Designing a nanobody against a DUF600 family protein

The target was a DUF600 family protein, possibly a single domain of it, from unclassified Betaproteobacteria.

Target sequence: MQGAAAEADSAGVKAIEAIFACVAQGLPEGWQRAWVVVTEMSGTGKERTFEGRFTLSLEAAGDKRWDFVPCNARSVAEGVYGLNDFLEPEKRNWKVATLLFTPNGRFELKYDYTR

The site combined a target helix carrying D9, V13, I16, E17 and F20, another carrying F86, and a strand from G105 to Y111, preceded by loop residue N104.

Starting nanobody: QVQLQESGGGLVQAGGSLRLSCAASGRTSSIFNTGWYRQAPGKERELVATIFSNGQASYADSVRGRFTIARDNAKNTVYLQMNSLNPEDTAVYYCNAIIVRRGSFGSENYWGQGTQVTVSS

Here is the predicted structure of the unmutated complex.
């Protein structure tokens, strides 16, 4: 791997690590799934705003969900928005971002462009 | 584009020790975490231990205090030191890496082929 590619990889890894570290501080023992949902709230003019919602499940199926509070809700939402730096420019205009974590550190990230 | 090669499994008496190794190659700079799983005959695969790129580790309750996961970044290798083994630890042990994918930004899993650990009483 070239140095520039390795640096880009490292930046992406660090970004996800920062988000997970904060999310994990709000999770109870035995958690199985944790969702971070960041929704673009309408913003006019100079500033778009985003709202974060944080839910968890104690079951692998994820059917029952509860709200939780990460270490800092605003920092998590800003962190998720900052992941746009790793998207192609034409993919950055999403309306909802959903980031799912599991205890093994696996994550999934989905973007919705309509509401 | 990560390949994982496990080694270090074998037959050991109860109370003994083994060290498993998971050597990673390819685009290793994109690894978010590395973990060890195990699957005993007739059972579902279970998480044993994980280590994140920042060095933090976590363990299943059944192995806490007996197993230690560690990483050698220079060799792109993750180790599982298994002490005080008992017959219940008998299983195929698998290495797993979770990769941060770029472009569409997401994660991918890569698995090794597994190494057998057998603990005799």

Numbering is sequential along each chain, and residues below are the nanobody's unless labelled as the target's. All structures and binding outcomes were computed, not measured. The starting nanobody was the first running best, and each design was built from and compared with the running best of the time.

Design 1, T50F+V100P+F105I, was predicted to weaken binding and gave no reliable pose. V100 had rested on target V13 and F107, and F105 on a hydrophobic patch including target I16 and F86. Proline and a smaller side chain may have disturbed this CDR3 packing.

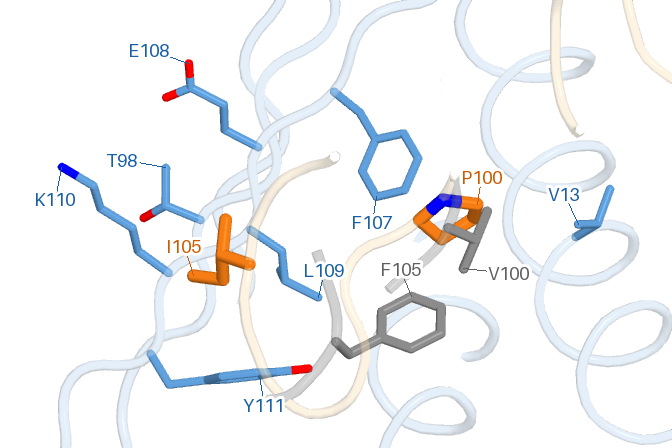
F105I and V100P laid onto the earlier pose near target V13, F107 and L109, with old side chains gray, new ones orange and target residues blue. Dashes in these pictures mark polar contacts in a single prediction; the text counts only contacts that most of the models share.

Design 2, F32Y+G103S+S107G, was expected to hurt. Its placement was uncertain, but tyrosine added a hydroxyl where F32 had met target I16 and F107, and glycine removed the serine hydroxyl that had bonded to the target F107 backbone.

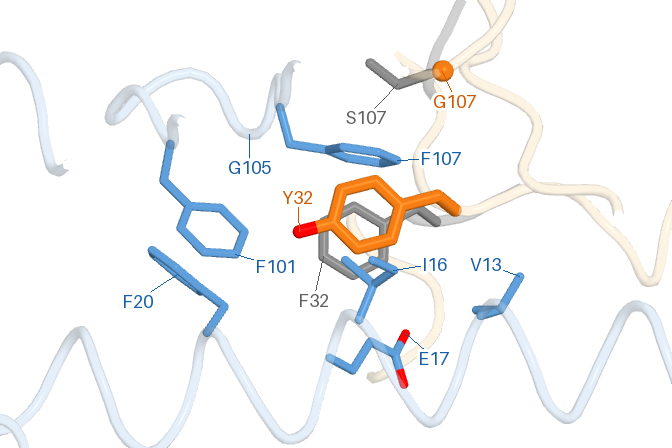
F32Y and S107G near target I16, E17 and F107.

In design 3, S30A+S104V was predicted to strengthen binding greatly, giving a new running best. A30 lay against target D9, as serine had. S104 had only grazed target L87, whereas valine packed against target I16 and F86. Covering this nonpolar surface plausibly outweighed a lost hydrogen bond from N33 to target N104, although neither replacement was tested alone.

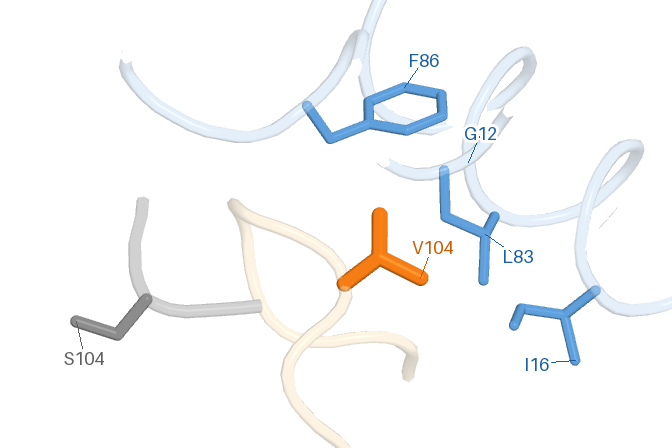
S104V near target I16 and F86, with the old binder laid onto the new pose.

F32Y+I98H, design 4, was predicted to be strongly deleterious, and no dependable complex emerged. Histidine put a polar ring where I98 had packed against target G105 and R106. Both designs containing F32Y had fared poorly, suggesting, without proving, that its hydroxyl was unwelcome.

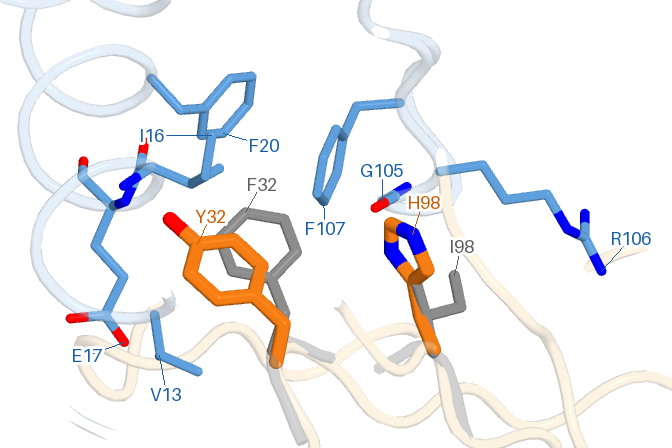
F32Y and I98H laid onto the earlier pose near target I16, R106 and F107.

Design 5, R27K+S29H+A30Y, was expected to hurt badly. All three original CDR1 residues had contacted target D9, R27 through a salt bridge and S29 through a hydrogen bond. The variant could not be placed reliably, perhaps because two new rings crowded the target helix.

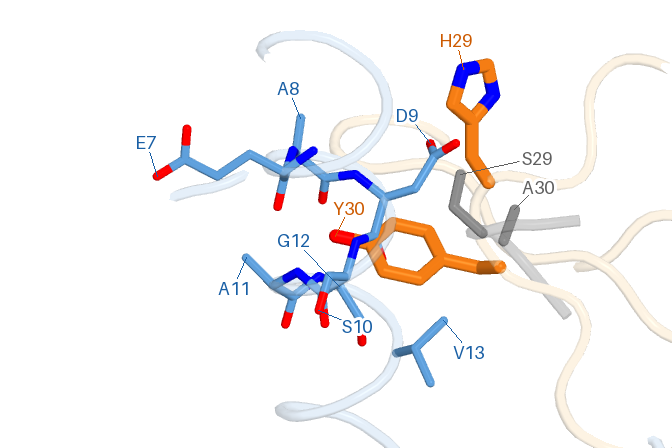
S29H and A30Y laid onto the earlier pose near target D9 and S10.

For design 6, R27H+F52N+S53H, the prediction was strongly deleterious, with an unresolved pose. The replacements probably gave up the salt bridge to target D9 and aromatic packing against target F20, and may have broken serine's hydrogen bond to target E17.

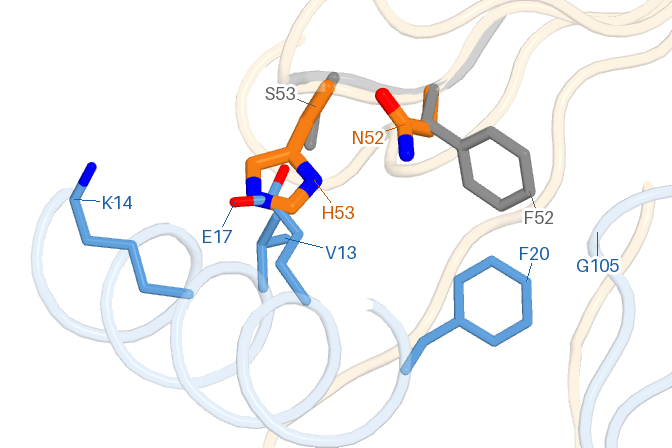
F52N and S53H laid onto the earlier pose near target E17 and F20.

Design 7, S29K+V100L, was predicted to be beneficial and became the running best. K29 still touched target A6 but lost serine's hydrogen bond to target D9. The longer leucine kept target V13 and F107 and also reached target G12. Elsewhere, R101 gained a salt bridge with target E108, so packing or charge pairing could have contributed.

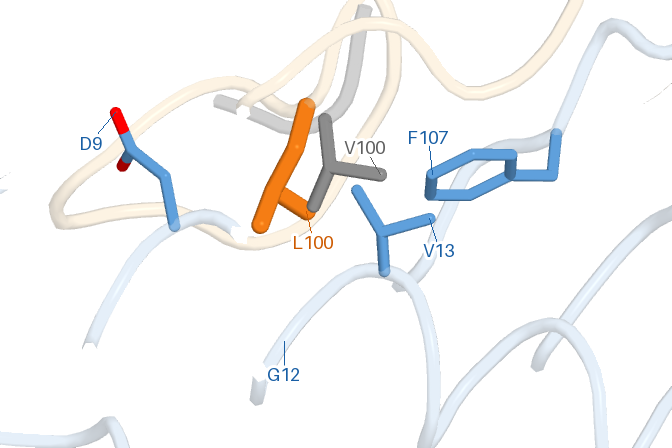
V100L near target G12, V13 and F107.

I98V+R101M+G103I, in design 8, was predicted to weaken binding sharply and left the pose in doubt. Methionine could not keep the salt bridge to target E108, valine offered less surface to target R106, and replacing G103 may have restricted the loop.

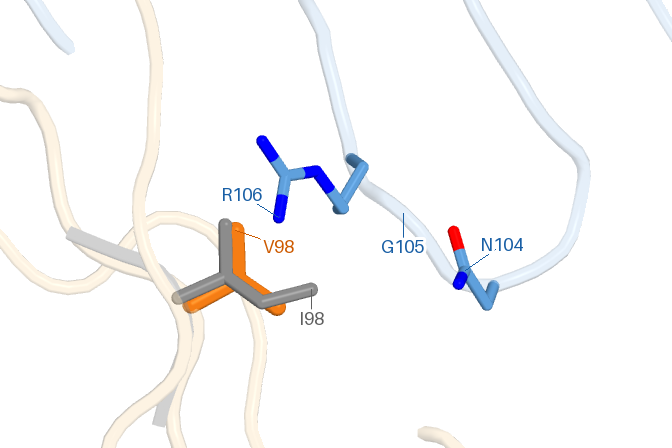
I98V beside target N104, G105 and R106.

Design 9, Q56R+F105K, was expected to hurt considerably. Q56 had no steady partner, and arginine only brushed target F20. By now F105 was held by a backbone hydrogen bond to target L109, which lysine kept while adding contact with target Y111. These contacts did not explain the decline.

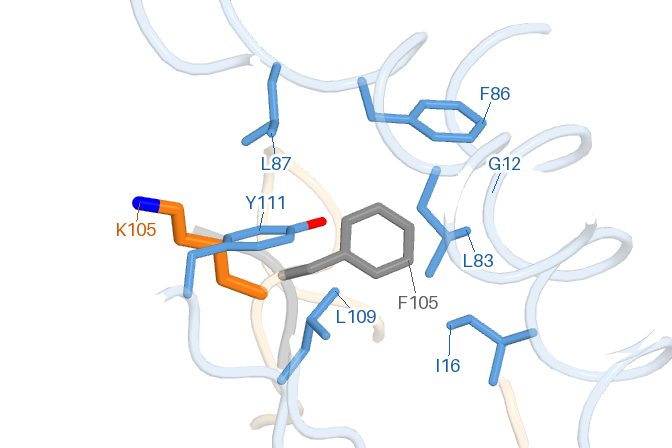
F105K near target F86, L109 and Y111.

Design 10 combined A30N+N33Q+R101N and was predicted to be highly deleterious. No clear binding mode appeared. The replacements enlarged the side chains facing target D9 and N104 and again removed the charge paired with target E108, any of which might have mattered.

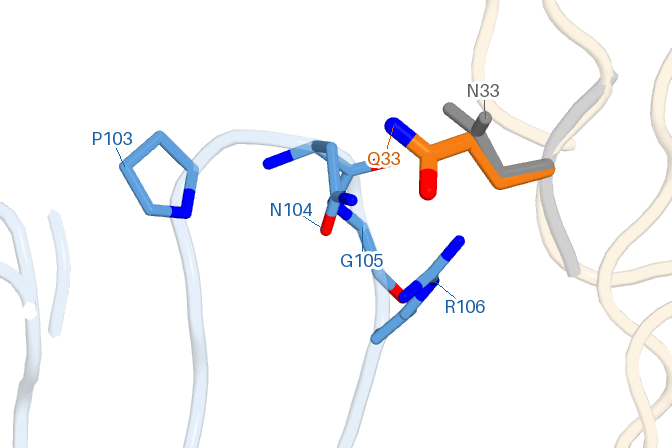
N33Q laid onto the earlier pose near target N104 and G105.

With K29Y+F105N+G106L, design 11 was predicted to weaken binding greatly, and it lacked a trustworthy pose. K29 had contacted target A6, while G106 had lain close to the target strand. Leucine there may have disrupted the neighbouring backbone bond to target L109.

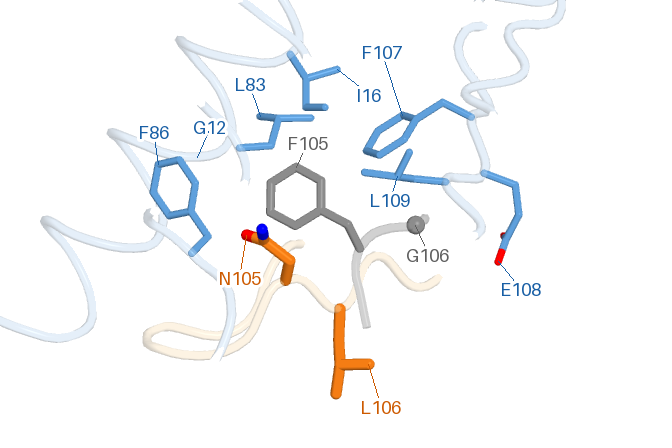
F105N and G106L laid onto the earlier pose near target F107, E108 and L109.

Design 12, L100V+F105K+N109E, was expected to help, and all three replacements were carried forward. Valine retained target V13 and F107, and K105 kept the backbone bond to target L109, which needs no aromatic ring. N109 had simply rested against target R106, whereas glutamate added a salt bridge, a plausible source of the gain.

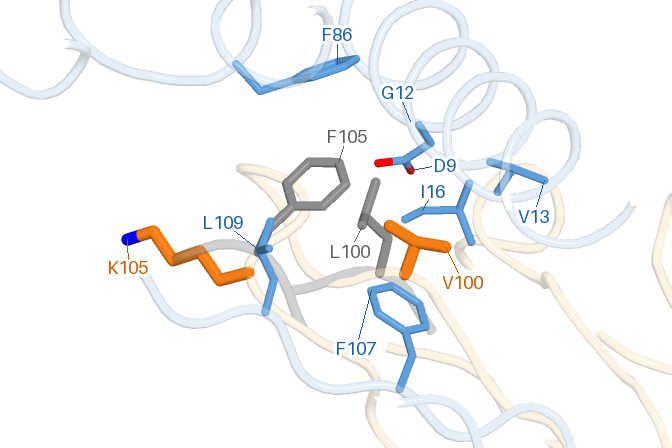
L100V and F105K near target V13, F107 and L109.

I31V+V100F, design 13, was predicted to be deleterious. Position 31 remained peripheral. F100 reached target I16 and F86, but V104 lost both contacts, suggesting that the large ring displaced a residue already serving that patch.

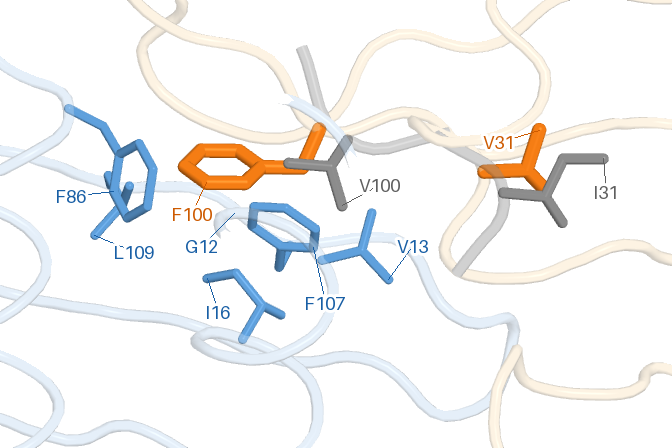
V100F and I31V near target V13, I16 and F86.

Design 14, Q56I+V104G, was predicted to be neutral and was not kept. Position 56 still had no stable partner. Glycine gave up valine's packing and K105 lost its backbone bond, but V100 gained contact with target I16, perhaps compensating.

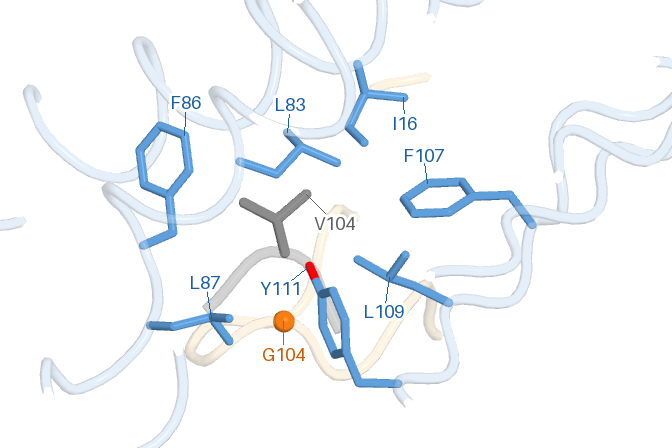
V104G near target I16, F86 and F107.

In design 15, G106F+S107Q was expected to hurt severely. F106 found no lasting contact. Q107 still bonded to the target F107 backbone, but the main-chain bonds from position 107 to target F107 and from K105 to target L109 disappeared. Losing this strand pairing probably outweighed contacts gained elsewhere.

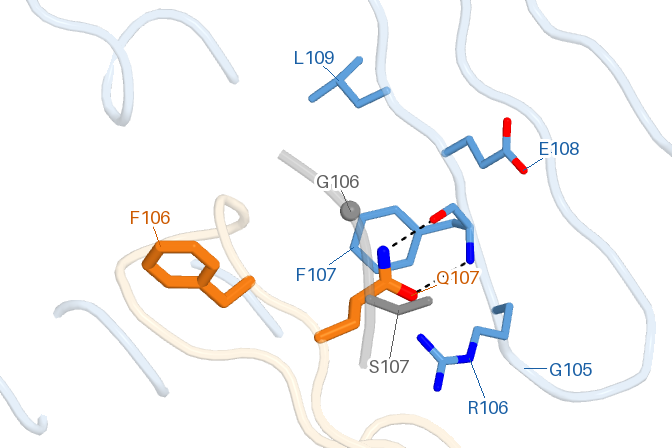
S107Q and G106F beside target F107, E108 and L109.

Design 16, I98N+V104S+E109N, was predicted to weaken binding substantially and yielded no convincing pose. Two nonpolar contacts became polar, and the charge paired with target R106 was removed. Since glycine had been tolerated at 104, the replacements at 98 and 109 may have mattered more.

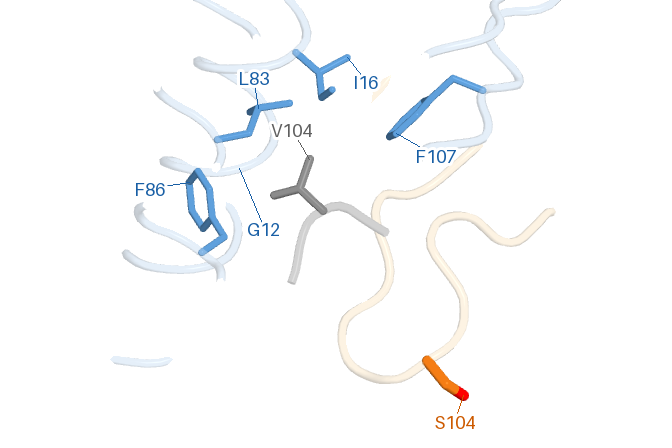
V104S laid onto the earlier pose near target I16 and F86.

F32L+N33S+Q56R, design 17, was predicted to strengthen binding and became the running best. Leucine kept phenylalanine's contacts except target F20. S33 bonded to the backbone of target N104, which asparagine had only skimmed in the preceding running best, and the previously unengaged position 56 formed a salt bridge with target E17. Both replacements from design 9 had now appeared in improved designs, so their effects probably depended on context.

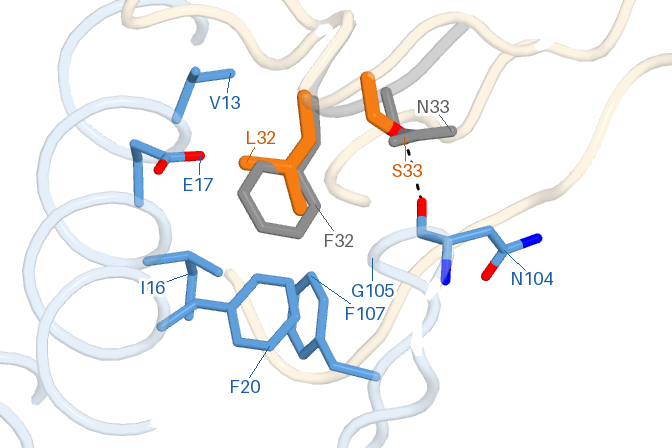
F32L and N33S near target I16, E17 and N104.

Design 17 was the overall best and was predicted to bind far better than the start. It carried S29K+S30A+F32L+N33S+Q56R+S104V+F105K+N109E.

Final nanobody: QVQLQESGGGLVQAGGSLRLSCAASGRTKAILSTGWYRQAPGKERELVATIFSNGRASYADSVRGRFTIARDNAKNTVYLQMNSLNPEDTAVYYCNAIIVRRGVKGSEEYWGQGTQVTVSS

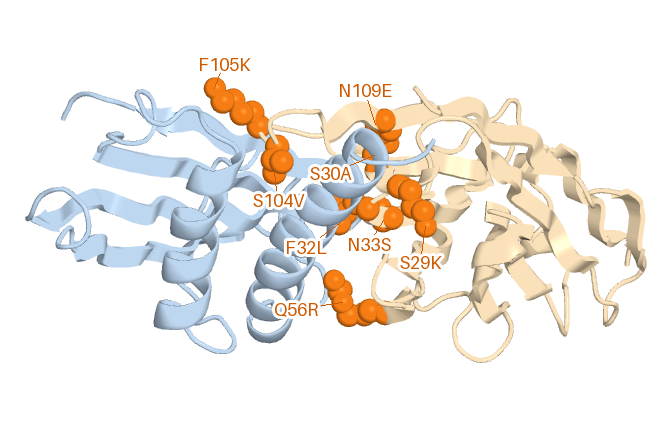
The final complex, with the target pale blue, the binder pale orange and side chains that differ from the start as orange spheres.

Overall, the predictions favored a nonpolar centre: leucine or phenylalanine at 32 and valines at 100 and 104 over target V13, I16, F86 and F107, flanked by F52 on target F20 and I98 on target R106. Around it they favored complementary charges, with R27 and R102 at target D9, R56 at target E17 and E109 at target R106. Hydrogen bonds from S33 and Y37 held target N104, while residues 105 to 107 paired with the target strand, with small side chains preferred at 106 and 107.

The predictions disfavored designs with rings at 29, 30 or 100, tyrosine at 32, polar residues at 98, or bulk at 106 and 107. Because replacements always came in groups, these preferences for individual positions remain inferences.